Designing a minibinder for a YlxR domain-containing protein

The target is a YlxR domain-containing protein from unclassified Zetaproteobacteria.

Target sequence: MQRSCLACRKQTDKATLLRIVVDEDGQVWPDVLQKAPGRGAYVCWQSKCLSHIHERQFVRAWKGRQIADGQAALLQERASSAVLQLCRQGFRRLRSALSIGRDAVMHRMWDKAPMLVLLASNAGAALHRQIEDACGKRQATGLKTTLVIFGDSATLSDIVERDVVSVLALNDSPACASLRQYCLYYRQLRETE

Starting binder sequence: EPLLTEEDEKLSAREQAEKLTRNFAKELGINPKDISYEETAELLFEISYPEGKIFQKILKKLQ

Folding the sequences together gives this model.
């Protein structure tokens, strides 16, 4: 089923869009699962789209509804927070499958299974290079390897409930497909143009 | 496609809470036995605030 992004107007499958809804107080909320009742609008999972929703576009989407001030900025933070919470929940469920920290992640690079790697944006240049090179070597041998720059070390440490985490990895099994997607959405929402 | 339908308004508050929690857990890929009403409410308020408000109203009727 096709829907248009409220900001950029690109038409695409609604399953690839963030659904948004408005409450009785005029606040605009993410509906990540697309299950909330009421009339919805849709926007790309992109910081450039969320940051460029103009007030008049909200008003057109929900004709007859009063929309509170500053909803585009609030929505971007609300969507980022929602996706981060889904990431945290996913990592809790998969905790025993995580490699946390440089040495554990580098050891996992020998595994032939598909791999998801999260690297902090503030990781040191040496660690960043080491991880990029290892992921590249895996990809060159045909091993699926997804590297995501995922927030900073504080963000990674928080979502896995550990001290000082700059890198983590796990096998990218079907069980983590949703988690991978939420990690990619979080990165996209936090990217600057 | 809502977690509760209009027809579900006929259910008792307990039945509504159980159904909403079961459907929510299914959407997240969680065994319903592994998530409490409190955890369901916390996650709903984070990822779908209006559903969180609906669930909170249902839970208040159970008290």
């Amino acid at each position: 089923m096709q829907r248009s992004c409220l900001a950029c107007r690109k038409q695409t499958d609604k399953a690839t869009l963030l659904r948004i809804v408005v409450d009785e107080d005029g606040q605009v909320w993410p509906d990540v699962l697309q299950k909330a009742p009421g009339r919805g609008a849709y926007v790309c999972w992109q910081s450039k789209c969320l940051s460029h929703i103009h007030e008049r576009q909200f008003v057109r989407a929900w004709k007859g509804r009063q929309i509170a001030d500053g909803q585009a900025a609030l929505l971007q933070e609300r969507a980022s927070s929602a996706v981060l919470q889904l990431c945290r929940q996913g990592f809790r469920r998969l905790r025993s499958a995580l490699s946390i920290g440089r040495d554990a992640v580098m050891h996992r690079m020998w595994d032939k299974a598909p791999m998801l790697v999260l690297l902090a944006s503030n990781a040191g240049a040496a660690l960043h290079r080491q991880i990029e090179d290892a992921c590249g070597k895996r990809q060159a041998t045909g091993l699926k390897t997804t590297l995501v720059i995922f927030g900073d070390s504080a963000t990674l440490s928080d979502i896995v409930e550990r001290d000082v985490v700059s890198v983590l990895a796990l096998n990218d099994s079907p069980a983590c497909a949703s988690l991978r997607q939420y990690c990619l959405y979080y990165r996209q929402l936090r990217e600057t143009e | 496609e809502p977690l509760l339908t209009e027809e579900d308004e006929k259910l008792s508050a307990r039945e509504q809470a159980e159904k909403l929690t079961r459907n929510f857990a299914k959407e997240l890929g969680i065994n319903p036995k592994d998530i409490s009403y409190e955890e369901t409410a916390e996650l709903l308020f984070e990822i779908s605030y209006p559903e969180g408000k609906i669930f909170q109203k249902i839970l208040k009727k159970l008290q």

All structures and outcomes here are predictions from a structural model, plausible but untested by experiment.

Candidate 1. Is E1K/I30M/I47Q predicted to bind more strongly than the template, meaning the best design so far (here the starting binder)? Prediction: No, far more weakly. In the template, binder Glu1 forms a backbone hydrogen bond with target Lys35, and loop residue Ile30 rests on target Gln89 and Arg93. Ile47, in the binder's third helix, packs against target Leu33, Ala82 and Leu86 and shares a backbone hydrogen bond with Val32. The candidate has no reliable bound pose, so its contacts are unknown. A polar glutamine may suit that nonpolar patch poorly, but any of the three edits could be responsible.

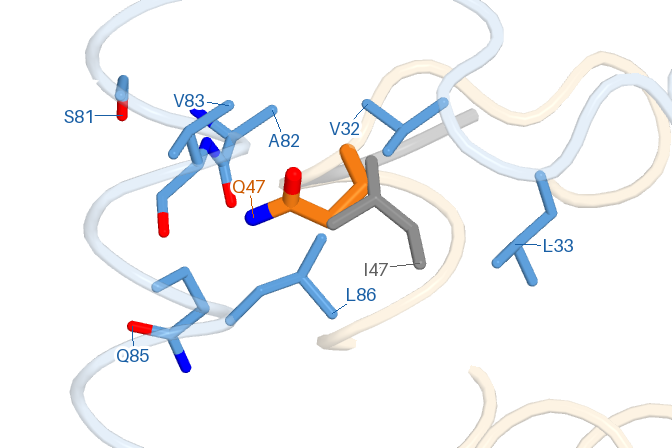
I47Q laid onto the template's pose near target Val32, Leu33, Ala82 and Leu86, with the old side chain gray, the new one orange and target residues blue. Dashes in these pictures mark polar contacts in a single prediction; a bond that most other predictions lack is treated as absent in the text.

Candidate 2. Which direction does predicted binding move with L3F/L43F? Prediction: Downward. Leu3, in the binder's opening loop, lies against target Lys35, while Leu43 in the third helix lies against the target's helical Gln85 and Gln89. Both edits keep the side chain hydrophobic but replace it with a larger, rigid ring. The model cannot place this candidate with confidence. One ring may fit badly, though the paired change does not reveal which.

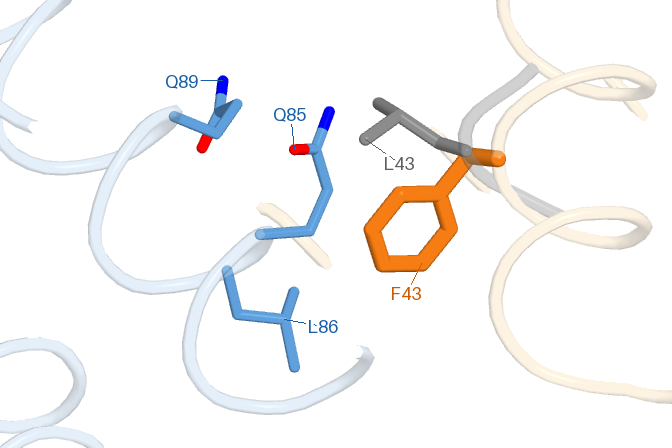
L43F laid onto the template's pose beside target Gln85, Leu86 and Gln89.

Candidate 3. Is E27K predicted to be better, worse or the same as the template for binding the target? Prediction: Much worse. Glu27, in the binder's second helix, packs against target Lys35 and forms a salt bridge with it. No dependable pose emerges for the candidate, but the chemistry suggests a cause: reversing the charge removes an attraction and brings two positive side chains together.

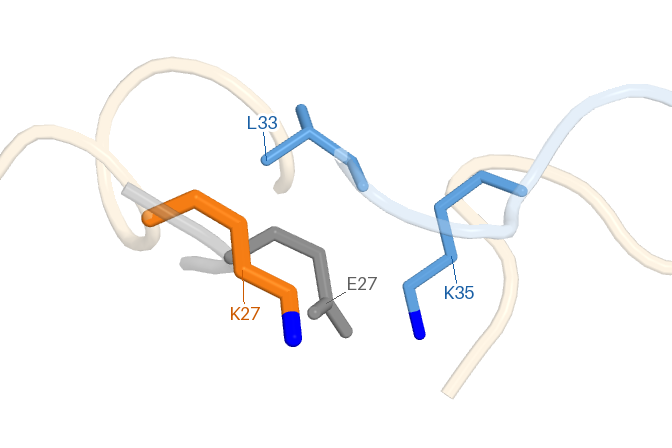
E27K with target Leu33 and Lys35.

Candidate 4. Is E1Y/S48N/K53N a stronger predicted binder than the template? Prediction: No, a much weaker one. Besides changing binder Glu1, the edits replace Ser48, a loop residue that only grazes target Pro30, Asp31 and Ala36, and Lys53, which forms a salt bridge from the fourth helix to target Glu24. The candidate's placement is uncertain. A short, neutral asparagine cannot make that salt bridge, which is a plausible cost, although the other two edits may also matter.

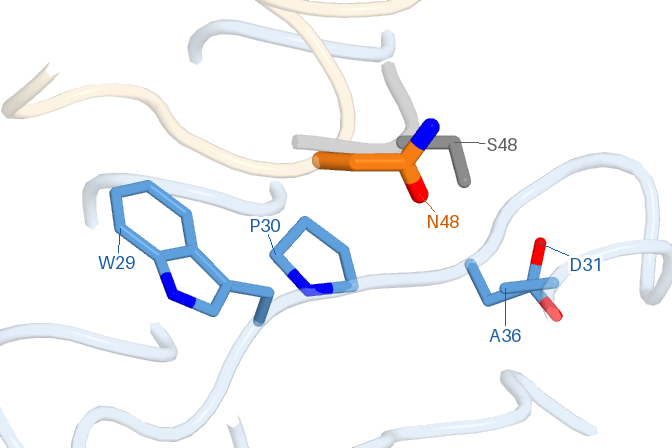
S48N laid onto the template's pose near target Trp29, Pro30, Asp31 and Ala36.

Candidate 5. Which way is binding expected to move with E1K/L3E? Prediction: Downward. Both binder positions meet target Lys35, the first through a backbone hydrogen bond and the other through packing. Glu3 might seem a natural partner for a lysine, but the model finds no convincing pose. Much of a lysine side chain is hydrocarbon, so losing leucine's nonpolar surface may hurt, as may the positive charge added at position 1.

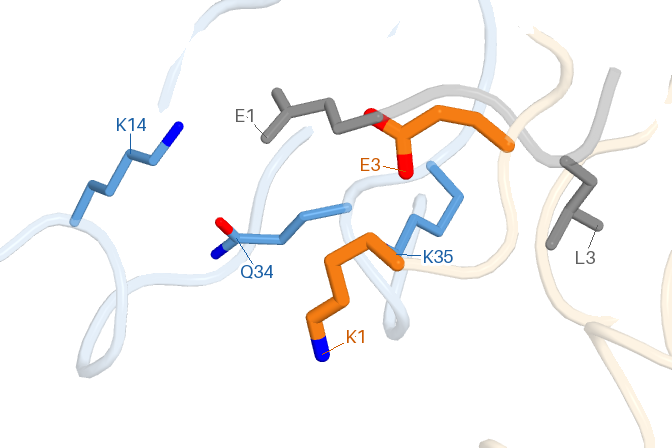
L3E and E1K laid onto the template's pose near target Lys14, Gln34 and Lys35.

Candidate 6. Does F24Y come out better, worse or the same as the template in modelled binding? Prediction: Worse. Phe24, in the binder's second helix, packs against Leu33 in a target loop. Tyrosine adds only a hydroxyl group, yet the candidate cannot be positioned reliably. A likely reading is that this hydrophobic contact has little room for a polar group or offers it no hydrogen-bond partner.

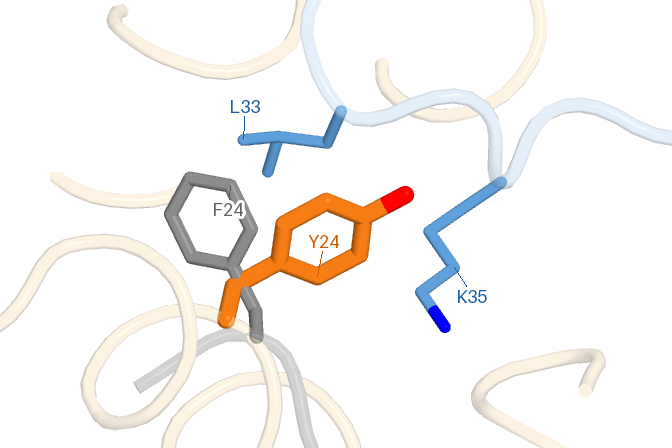
F24Y with target Leu33 and Lys35.

Candidate 7. Is L43E/I47K/Y49L expected to bind more strongly than the template? Prediction: No, far more weakly. Two edits put charges where binder Leu43 and Ile47 cover the target helix and neighboring Leu33. The third removes the ring of Tyr49, in the binder's fourth helix, from the target's strand residue Trp29. There is no trustworthy pose to inspect. Burying charges is costly, and this is another loss with a polar residue at position 47, but the three effects cannot be separated.

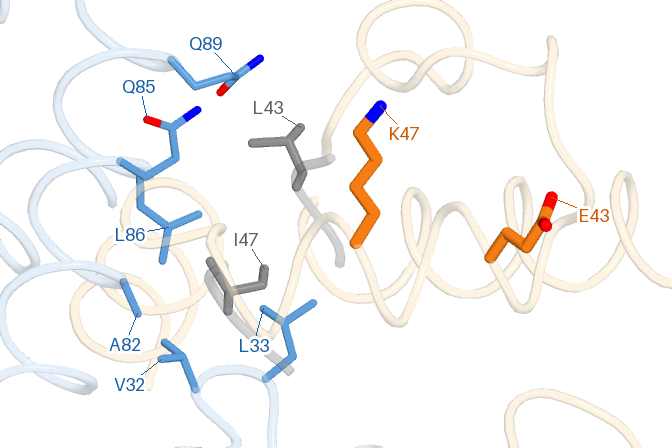
I47K and L43E laid onto the template's pose near target Leu33, Ala82, Gln85, Leu86 and Gln89.

Candidate 8. Which direction does predicted binding take with E46K? Prediction: Sharply upward. Glu46, in the binder's third helix, hydrogen-bonds to target Ser81 and packs on Gln85. Lys46 gives up the hydrogen bond and keeps the packing. Binder Ile47 gains contact with Gln85, while both it and Leu28 lose contact with target Leu33. These shifts do not explain so large a gain. The charge reversal may suit the wider surroundings, which include target Asp23, Glu24, Asp25 and Asp31, but no salt bridge from Lys46 appears. This candidate becomes the template.

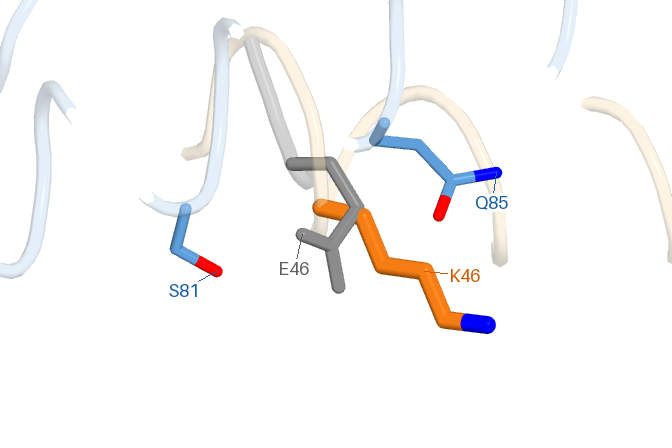
E46K with target Ser81 and Gln85.

Candidate 9. Is E1M/E51N/K53R better, worse or the same as the new template in predicted binding? Prediction: Better. Binder Met1 keeps the backbone hydrogen bond to target Lys35. In the fourth helix, Glu51 packs on target Ala36, whereas its replacement, Asn51, hydrogen-bonds to the backbone of Lys35, and binder Pro50 now reaches Ala36. Lys53 only brushes target Glu24 and Asp25 in this template, but Arg53 forms salt bridges with both and with Asp23. Arginine's broad charged tip seems well suited to this acidic cluster, though no edit can take the credit alone. All three are carried forward.

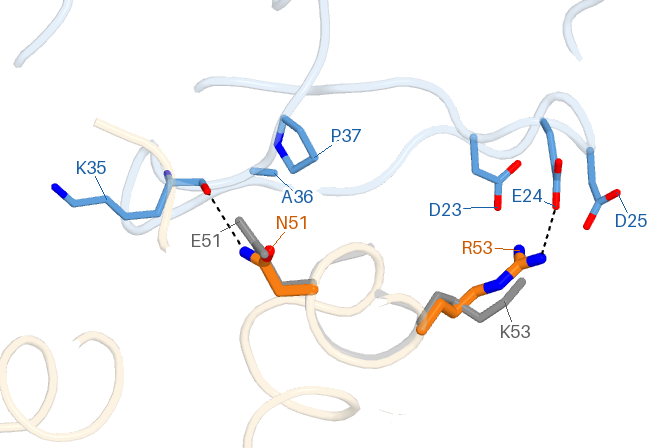
K53R and E51N with target Asp23, Glu24, Asp25, Lys35, Ala36 and Pro37.

Candidate 10. Is L20I a stronger predicted binder than the template? Prediction: No, weaker. Position 20, in the binder's second helix, makes no consistent contact with the target as either residue, so the effect is presumably indirect. Binder Lys46 gains a hydrogen bond to target Ser81, and Ile47 trades its contact with Gln85 for packing and a backbone hydrogen bond with Val32. Meanwhile, binder Arg53 loses its salt bridges to target Asp23 and Asp25. Isoleucine branches closer to the backbone than leucine and may disturb how the binder's helices sit together.

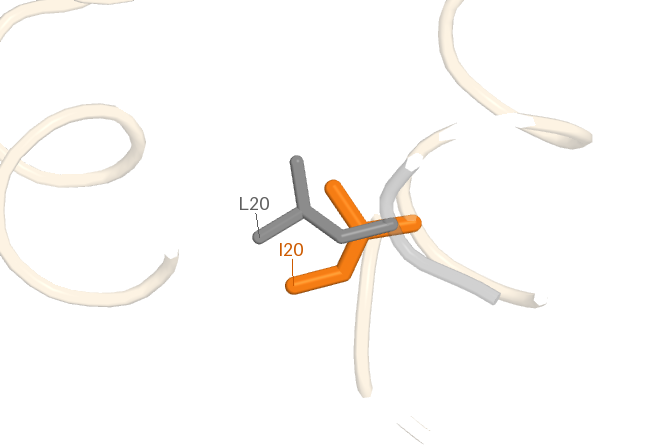
L20I, with no target residue near enough to be drawn.

Candidate 11. Where does modelled binding go with L3P/E27D/N51K? Prediction: Steeply downward. In the template, all three binder residues engage target Lys35: Leu3 by packing, Glu27 by packing and a salt bridge, and Asn51 by a hydrogen bond to its backbone. Glu27 also touches target Leu33. The candidate yields no credible pose. Proline constrains the loop, aspartate keeps the charge but shortens the reach, and lysine adds a positive charge near Lys35. Any or all of these could undermine the site.

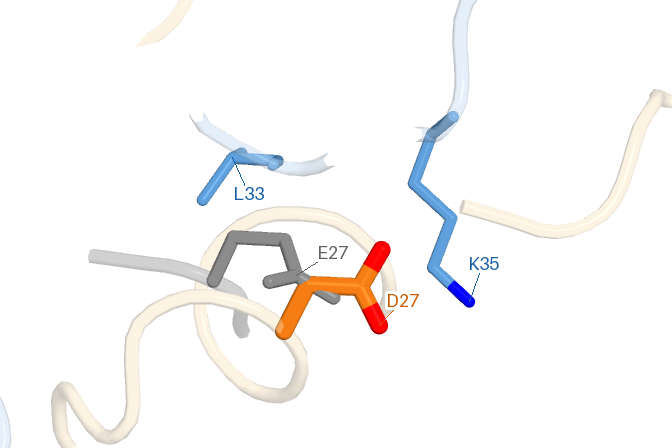
E27D with target Leu33 and Lys35.

Candidate 12. Is L43W expected to bind better, worse or the same as the template? Prediction: Much worse. Binder Leu43 packs on target Gln85 and Gln89, but Trp43 keeps only the Gln89 contact. Elsewhere, binder Arg53 loses its salt bridges with target Asp23 and Asp25. The bulky ring may nudge the binder out of position, which would also fit the loss with L3F/L43F.

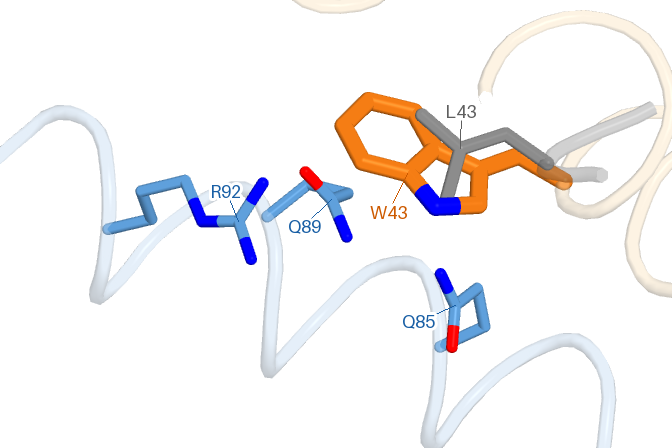
L43W with target Gln85, Gln89 and Arg92.

Candidate 13. Is G29F/I30R/I54L predicted to bind more strongly than the template? Prediction: No, far more weakly. Binder loop residues Gly29 and Ile30 lie just within reach of target Arg93 and Gln89, respectively, and Ile54 in the fourth helix packs on target Pro37. The model settles on no firm pose. The loop may need glycine's backbone freedom, Arg30 may repel target Arg93, or leucine may fit Pro37 less well. This candidate cannot distinguish among those explanations.

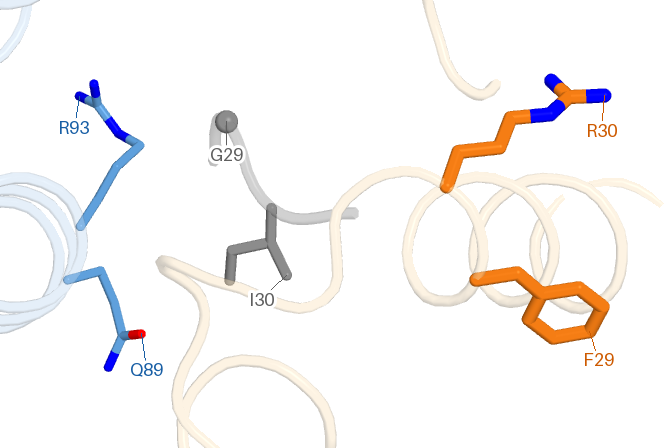
G29F and I30R laid onto the template's pose beside target Gln89 and Arg93.

Candidate 14. Which direction does predicted binding move with L3F/Y49R? Prediction: Upward. Where binder Leu3 packs only on target Lys35, Phe3 covers both Leu33 and Lys35 and adds a backbone-to-backbone hydrogen bond with Lys35. Binder Pro2 also comes to rest on target Pro37. Arg49 keeps tyrosine's contact with target Trp29, and its positive charge could interact favorably with that aromatic ring. Neither edit is tested alone. The earlier loss with L3F/L43F may therefore reflect Phe43 or the different template. Both edits are carried forward.

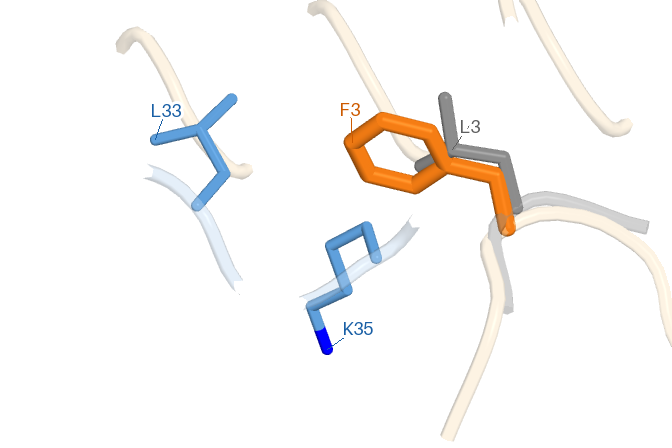
L3F with target Leu33 and Lys35.

Candidate 15. Is I47L better, worse or the same as the new template for predicted binding? Prediction: Much worse. Binder Ile47 packs on target Leu33, Gln85 and Leu86. Leu47 keeps the last two but exchanges Leu33 for Ala82. Farther away, binder Pro2 leaves target Pro37, Phe3 loses its backbone hydrogen bond with Lys35, and Leu28 loses one with Arg93. The two side chains are isomers, so shape appears to matter here as well as hydrophobicity, perhaps because this residue sets how the whole binder sits.

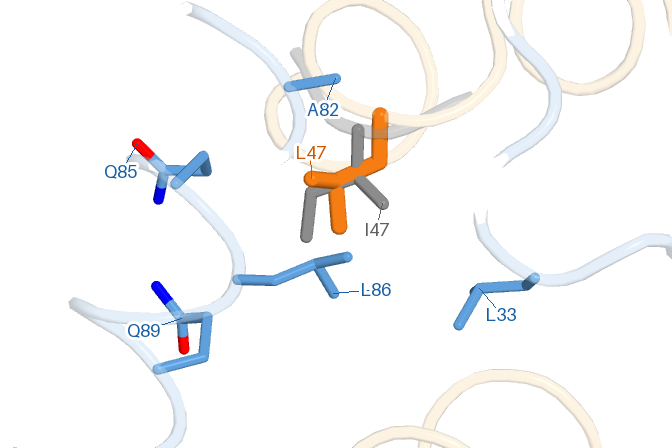
I47L with target Leu33, Ala82, Gln85, Leu86 and Gln89.

The best design overall is candidate 14, which carries E1M/L3F/E46K/Y49R/E51N/K53R. It has a confidently modelled interface and is predicted to bind far better than the starting binder.

Final binder sequence: MPFLTEEDEKLSAREQAEKLTRNFAKELGINPKDISYEETAELLFKISRPNGRIFQKILKKLQ

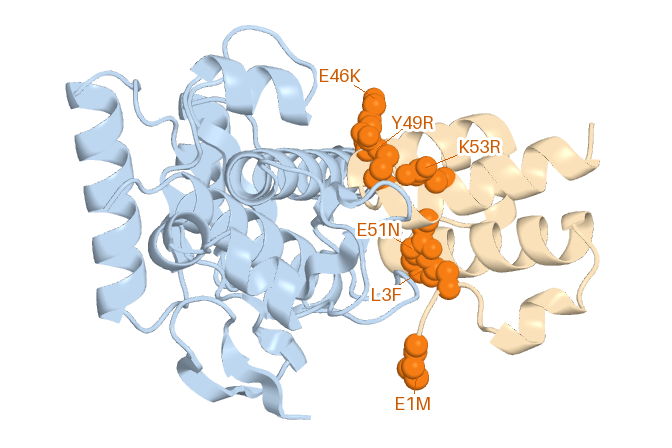
The whole final complex, with the target pale blue, the binder pale orange and side chains that differ from the start shown as orange spheres.

For this target, the predictions favor closely fitted hydrophobic side chains on the loop around Leu33 and the helix bearing Gln85, Leu86 and Gln89. Binder Ile47 spans the two, Phe3 and Phe24 cover Leu33, and Leu43 rests on Gln89. Glutamate is preferred to lysine at binder position 27, near target Leu33 and Lys35, although its salt bridge is absent from the final model. Lysine is strongly preferred to glutamate at position 46, for reasons the contacts leave unclear.

The favored design also hydrogen-bonds to target Lys35 through binder Met1, Phe3 and Asn51, and packs Pro2 and Ile54 on target Pro37. Binder Arg49 and Pro50 cover target Trp29, with Pro50 also reaching Val21 and Ala36. The target's acidic Asp23, Glu24 and Asp25 are met by positive side chains, Arg53 pairing with all three and Lys57 with Glu24. The edits at positions 1, 3, 49, 51 and 53 are supported only in combination.

The single edits argue against tyrosine at binder position 24, lysine at 27, tryptophan at 43, leucine at 47 and isoleucine at 20, even though position 20 lies off the interface. Less directly, the combined edits count against polar residues at 47, a charge at 43 and changes to the Gly29–Ile30 loop.